# Nanobody variants against a bacterial 4-carboxymuconolactone decarboxylase

The target, 4-carboxymuconolactone decarboxylase: MEERERYSNGLEVRRAVLGDAHVDRALTRANAFNQEFQELITRYAWGEIWTRPGLPRHTRSLITVAMMVALNRPDEFRLHVRAAFNNGVTRDQIKEVLLQTAIYCGVPAANSAFHLAEEVFAQLDKPAP

The starting nanobody, numbered sequentially along its chain: DVQLVESGGGLVQPGGSLRLSCAASGRITSRTNLGWFRQAPGKEREFIGAIQGADGIIYYALSEKGRFTISRDNSKNTLYLQMNSLRPEDTAVYYCAALRVSDDEYDDYLYWGQGTLVTVSS

Every structure and effect on binding here is a computed estimate, presumably a sensible one, and none has been measured.

## CDR1 and CDR3 along a target helix

What does p.Asn33Asp do in CDR1, where the binder's Asn33 forms a hydrogen bond to the backbone of target Thr28?

Predicted affinity is far lower than for the starting design, which remains the baseline. The variant cannot be placed on the target with confidence. Aspartate is shaped like asparagine but lacks its amide hydrogen bond donor, and its negative charge would probably sit poorly against a backbone carbonyl.

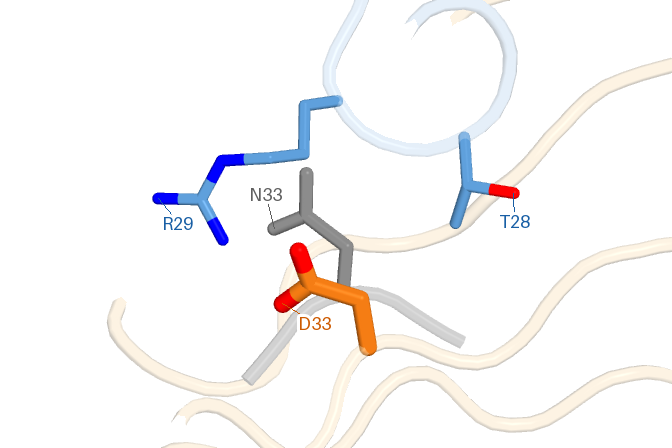
The change p.Asn33Asp is shown with the old side chain in gray, the new one in orange, and target Thr28 and Arg29 in blue. Throughout, dashed lines are the polar contacts of just the one model drawn; the text goes by what most predictions agree on, which may be fewer bonds.

In CDR3, the binder's Asp108 forms a salt bridge with target Arg29. How does p.Asp108Gln fare?

It ranks lower than the baseline and is set aside. No reliable bound arrangement emerges. Glutamine can still form hydrogen bonds, but it is longer and neutral, so the lost attraction to arginine is a likely cost.

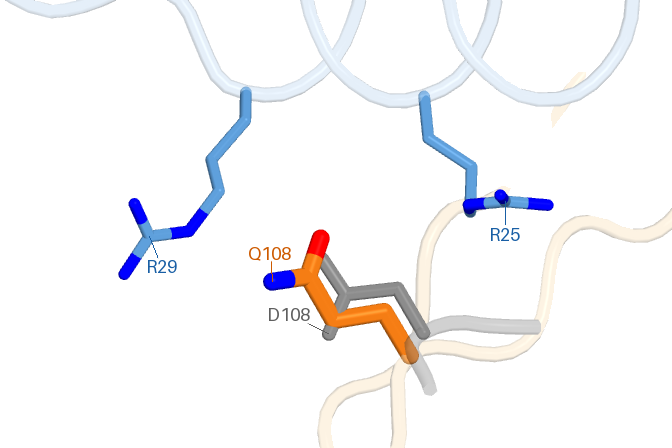
The change p.Asp108Gln, with target Arg25 and Arg29.

What follows from p.Leu110His, at a CDR3 leucine that rests against Asp24, Arg25 and Thr28 of the target helix?

The calculation strongly disfavors it, so leucine stays. With the variant's position uncertain, one can only infer that a flat, polar ring fits this surface less well than an aliphatic side chain.

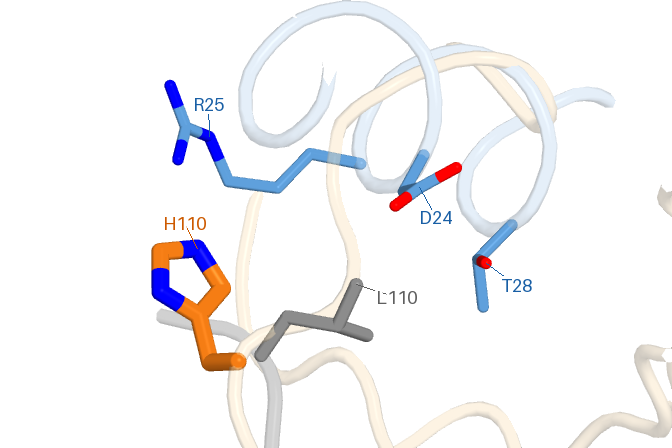
The p.Leu110His variant laid onto the earlier design's pose, with target Asp24, Arg25 and Thr28.

Can threonine, through p.Asn33Thr, stand in for the binder asparagine that bonds to the backbone of target Thr28?

This change is predicted to be harmful and is not kept. The modelled complex is too uncertain to show contacts. Threonine has a hydroxyl to offer, but its shorter, branched side chain may not reach as far as the amide does.

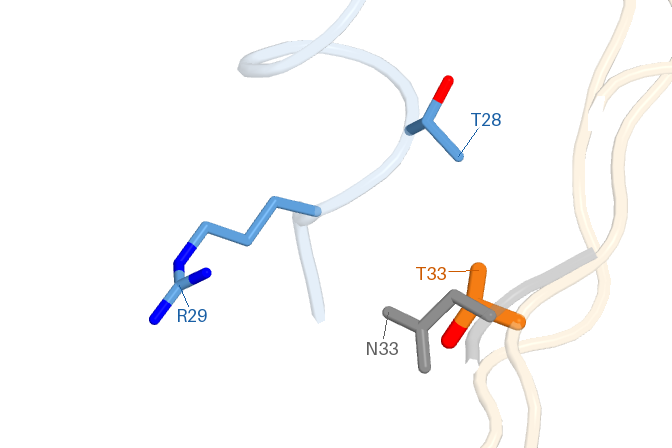
The change p.Asn33Thr, with target Thr28 and Arg29.

Ser102 in CDR3 uses its own backbone to form a hydrogen bond with target Arg29. What is the effect of p.Ser102Thr?

Predicted affinity is about the same, and the baseline keeps serine. Thr102 makes the same bond, which plausibly explains the tolerance, since a main-chain contact need not be disturbed by an added methyl group.

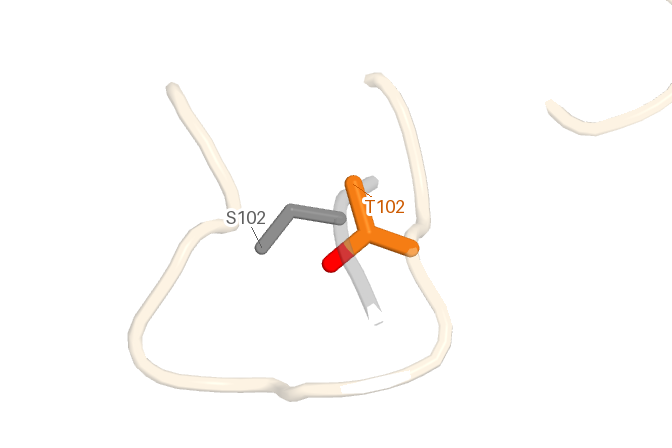
The change p.Ser102Thr, with no target residue near enough to be drawn.

What if p.Asp108Trp puts a large aromatic side chain where the binder's aspartate pairs with target Arg29?

The variant is disfavored by the calculation, and aspartate is retained. There is no dependable picture of how it sits. Tryptophan can stack against arginine in other settings, but here that possibility apparently fails to make up for the salt bridge.

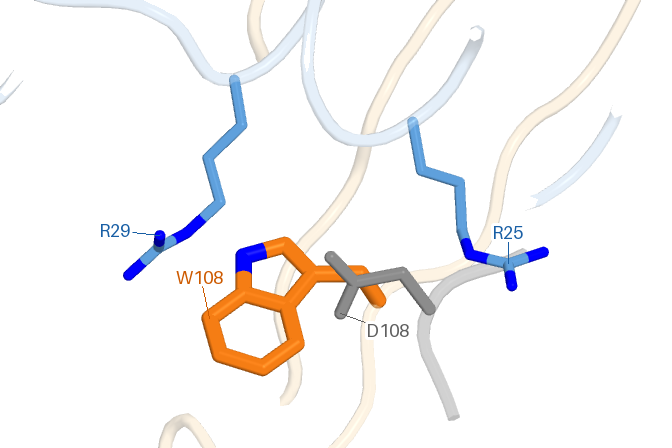
The change p.Asp108Trp, with target Arg25 and Arg29.

How does p.Asp108Leu compare, trading the same partner of target Arg29 for a nonpolar residue of similar shape?

It ranks far below the baseline and is dropped. Its placement on the target is unresolved. Leucine offers neither charge nor hydrogen bonding, and may crowd the arginine's charged tip while giving nothing in return.

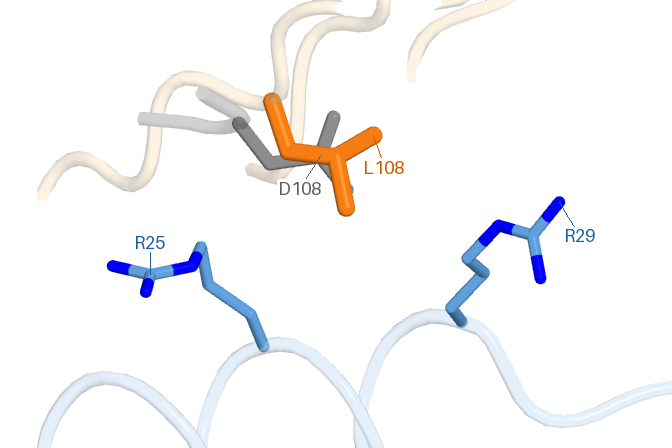
The change p.Asp108Leu, with target Arg25 and Arg29.

The binder's Leu110 lies across target Asp24, Arg25 and Thr28. What happens with p.Leu110Pro?

Proline is predicted to be very harmful, leaving the baseline as it is. No trustworthy complex results. Its ring reaches less far than leucine and restricts the backbone, so it may both give up packing and distort CDR3.

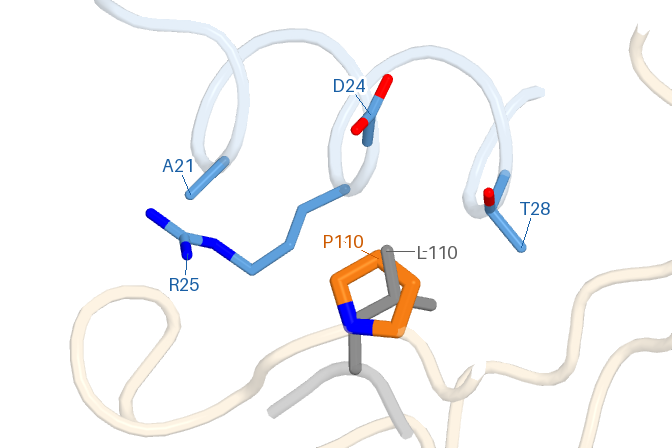
The change p.Leu110Pro, with target Ala21, Asp24, Arg25 and Thr28.

And p.Leu110Met, which presents an unbranched side chain to the same target residues?

Predicted affinity is higher, and Met110 enters the baseline. It touches target Asp24, Arg25 and Thr28 just as leucine does, so the contacts alone do not explain the gain. Methionine stays hydrophobic while being longer and more flexible, which may let it settle more closely against the helix.

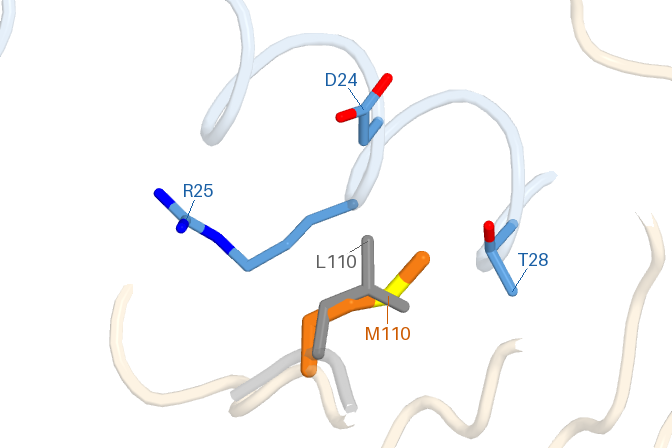
The change p.Leu110Met, with target Asp24, Arg25 and Thr28.

## Charged residues of CDR3

The binder's Asp104 sits near another negative charge, target Asp75. What does p.Asp104Asn bring?

The calculation favors it, and Asn104 is carried forward with Met110. The new amide forms a hydrogen bond to target Asp75. The likely benefit is that a repelling charge gives way to a donor of almost the same size.

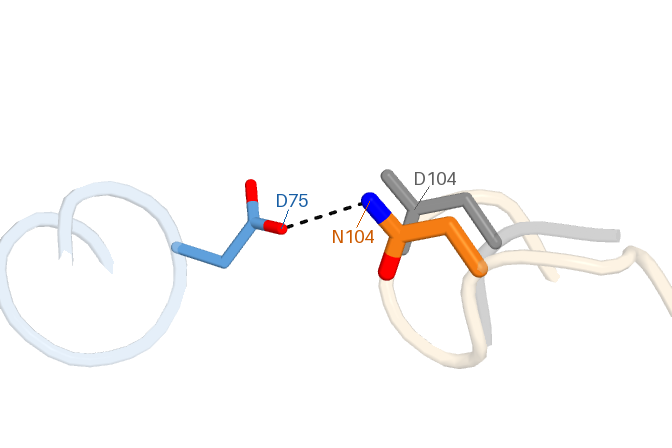
The change p.Asp104Asn, with target Asp75.

What comes of p.Asp108Arg, reversing the binder's charge at the salt bridge with target Arg29?

Predicted affinity is much lower, and the change is discarded. The variant has no well-defined position on the target. Presumably attraction turns into repulsion, with target Arg25 adding further positive charge nearby.

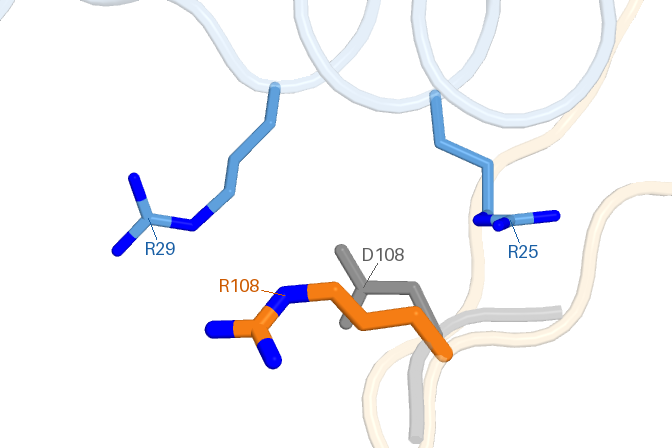
The change p.Asp108Arg, with target Arg25 and Arg29.

## CDR2 and the target loop

Ile57 in CDR2 only grazes Ala32, in the target loop that follows the helix. How does p.Ile57Tyr rank?

It ranks higher, so Tyr57 joins Asn104 and Met110 in the baseline. The tyrosine lies against target Asn31 and Ala32 and forms a hydrogen bond to Gln35, suggesting that its long, hydroxyl-tipped side chain spans a gap that isoleucine leaves open.

Shifts elsewhere may contribute. Binder Ala50 gains contact with target Thr28, and binder Tyr59 now touches target Gln35 and bonds to Glu39, while binder Arg45 loses a backbone hydrogen bond to target Arg15.

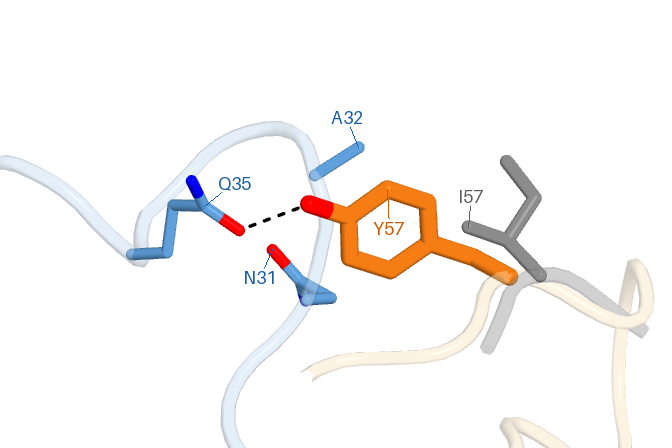
The change p.Ile57Tyr, with target Asn31, Ala32 and Gln35.

## Around target Arg29

What does p.Ser102Pro do to the binder, given that the serine's backbone bonds to target Arg29?

It is predicted to be harmful and is not adopted. Pro102 makes no consistent contact with the target. Proline lacks a backbone NH and limits the shapes a loop can take, and either could account for the missing bond.

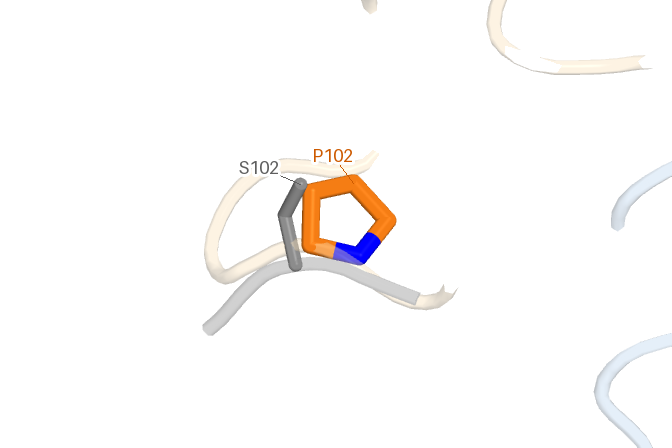
The change p.Ser102Pro, with no target residue near enough to be drawn.

Binder Asn33 meets the backbone of target Thr28 with a small, neutral amide. What if p.Asn33Arg supplies a long, positive side chain?

This round's variant is strongly disfavored by the calculation, so asparagine stays. Arg33 bonds to the backbone of target Arg29 and Ala30 instead, and leans on Arg29. Meanwhile binder Gln52 loses its bond to the backbone of target Ala30, and binder Tyr57 loses its contacts with target Asn31 and Gln35. The arginine seems to win its own contacts by displacing those of CDR2.

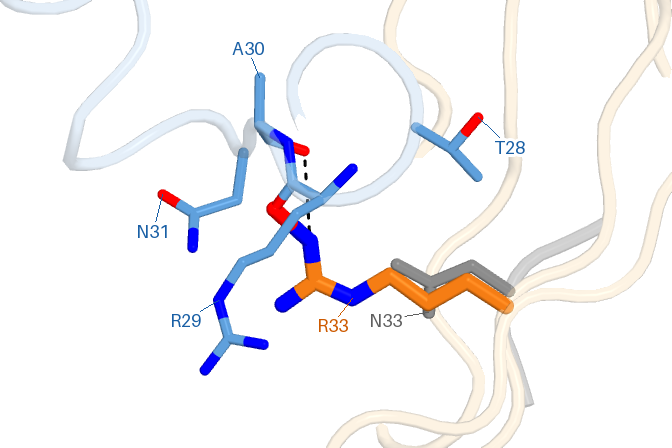
The change p.Asn33Arg, with target Thr28, Arg29, Ala30 and Asn31.

How does p.Asp108Gln behave on the present baseline, where the binder's aspartate still pairs with target Arg29?

Once more predicted affinity is lower, and Asp108 remains. This time the contacts can be read: Gln108 rests against Arg29 without a salt bridge. Binder Ser102 and Glu105 lose their contacts with that arginine, and binder Tyr106 loses its hydrogen bond to target Glu76, although binder Gln52 gains one to the backbone of target Thr28. The salt bridge may therefore help align a wider stretch of CDR3 with the target.

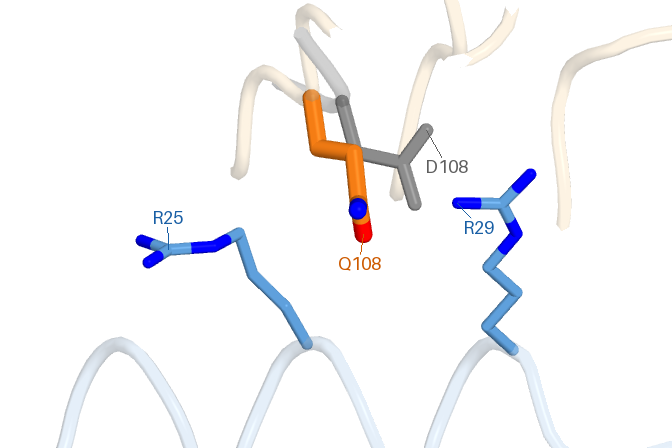
The change p.Asp108Gln, with target Arg25 and Arg29.

And what of p.Ser102Thr on this baseline, with the binder's serine still bonded through its backbone to target Arg29?

It is predicted to be harmless but no real help, and serine is kept. Thr102 preserves the bond. Taken with the proline result, this suggests that the backbone matters more here than the exact side chain.

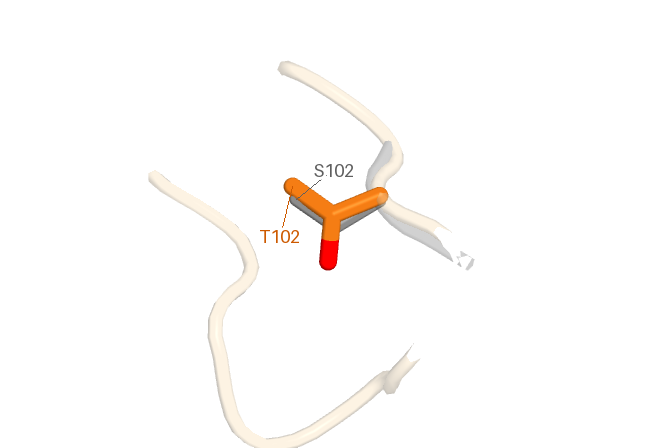
The change p.Ser102Thr, with no target residue close enough to appear.

## The interface as a whole

The best design combines p.Ile57Tyr, p.Asp104Asn and p.Leu110Met. It ranks far higher than the starting nanobody, and its interface is predicted with confidence.

Its sequence: DVQLVESGGGLVQPGGSLRLSCAASGRITSRTNLGWFRQAPGKEREFIGAIQGADGYIYYALSEKGRFTISRDNSKNTLYLQMNSLRPEDTAVYYCAALRVSDNEYDDYMYWGQGTLVTVSS

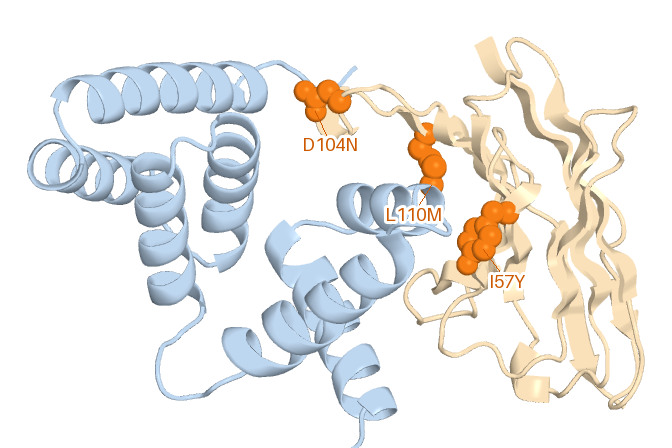
The whole final complex, with the target in pale blue, the binder in pale orange and the side chains that differ from the start as orange spheres.

The predictions favor a binder that covers the target helix from Asp24 to Arg29 and reaches over the loop beyond. At binder position 108 they prefer aspartate, paired with target Arg29, over glutamine, tryptophan and especially leucine or arginine. At position 33 they prefer asparagine, a compact, neutral partner for the backbone of target Thr28, over threonine and especially aspartate or arginine.

Binder position 110 does best with flexible, hydrophobic methionine, and position 57 with tyrosine, which can both cover the target loop and bond to Gln35. At position 104, neutral asparagine is favored over an acid. Its bond to target Asp75 is not among the best design's contacts, so relief of repulsion may be the more lasting benefit.

Other binder residues support the modelled interface, though their preferences are untested. Phe37, Arg45 and Trp112 meet target Asp24, Leu99 lies along the helix, Gln52 and Tyr59 engage the loop, and Tyr106 reaches target Asp75 and Glu76.

The calculation argues against proline at binder positions 102 and 110, histidine at 110, like charges facing target Arg29 or Asp75, and a long side chain at position 33 that makes contacts at its neighbors' expense.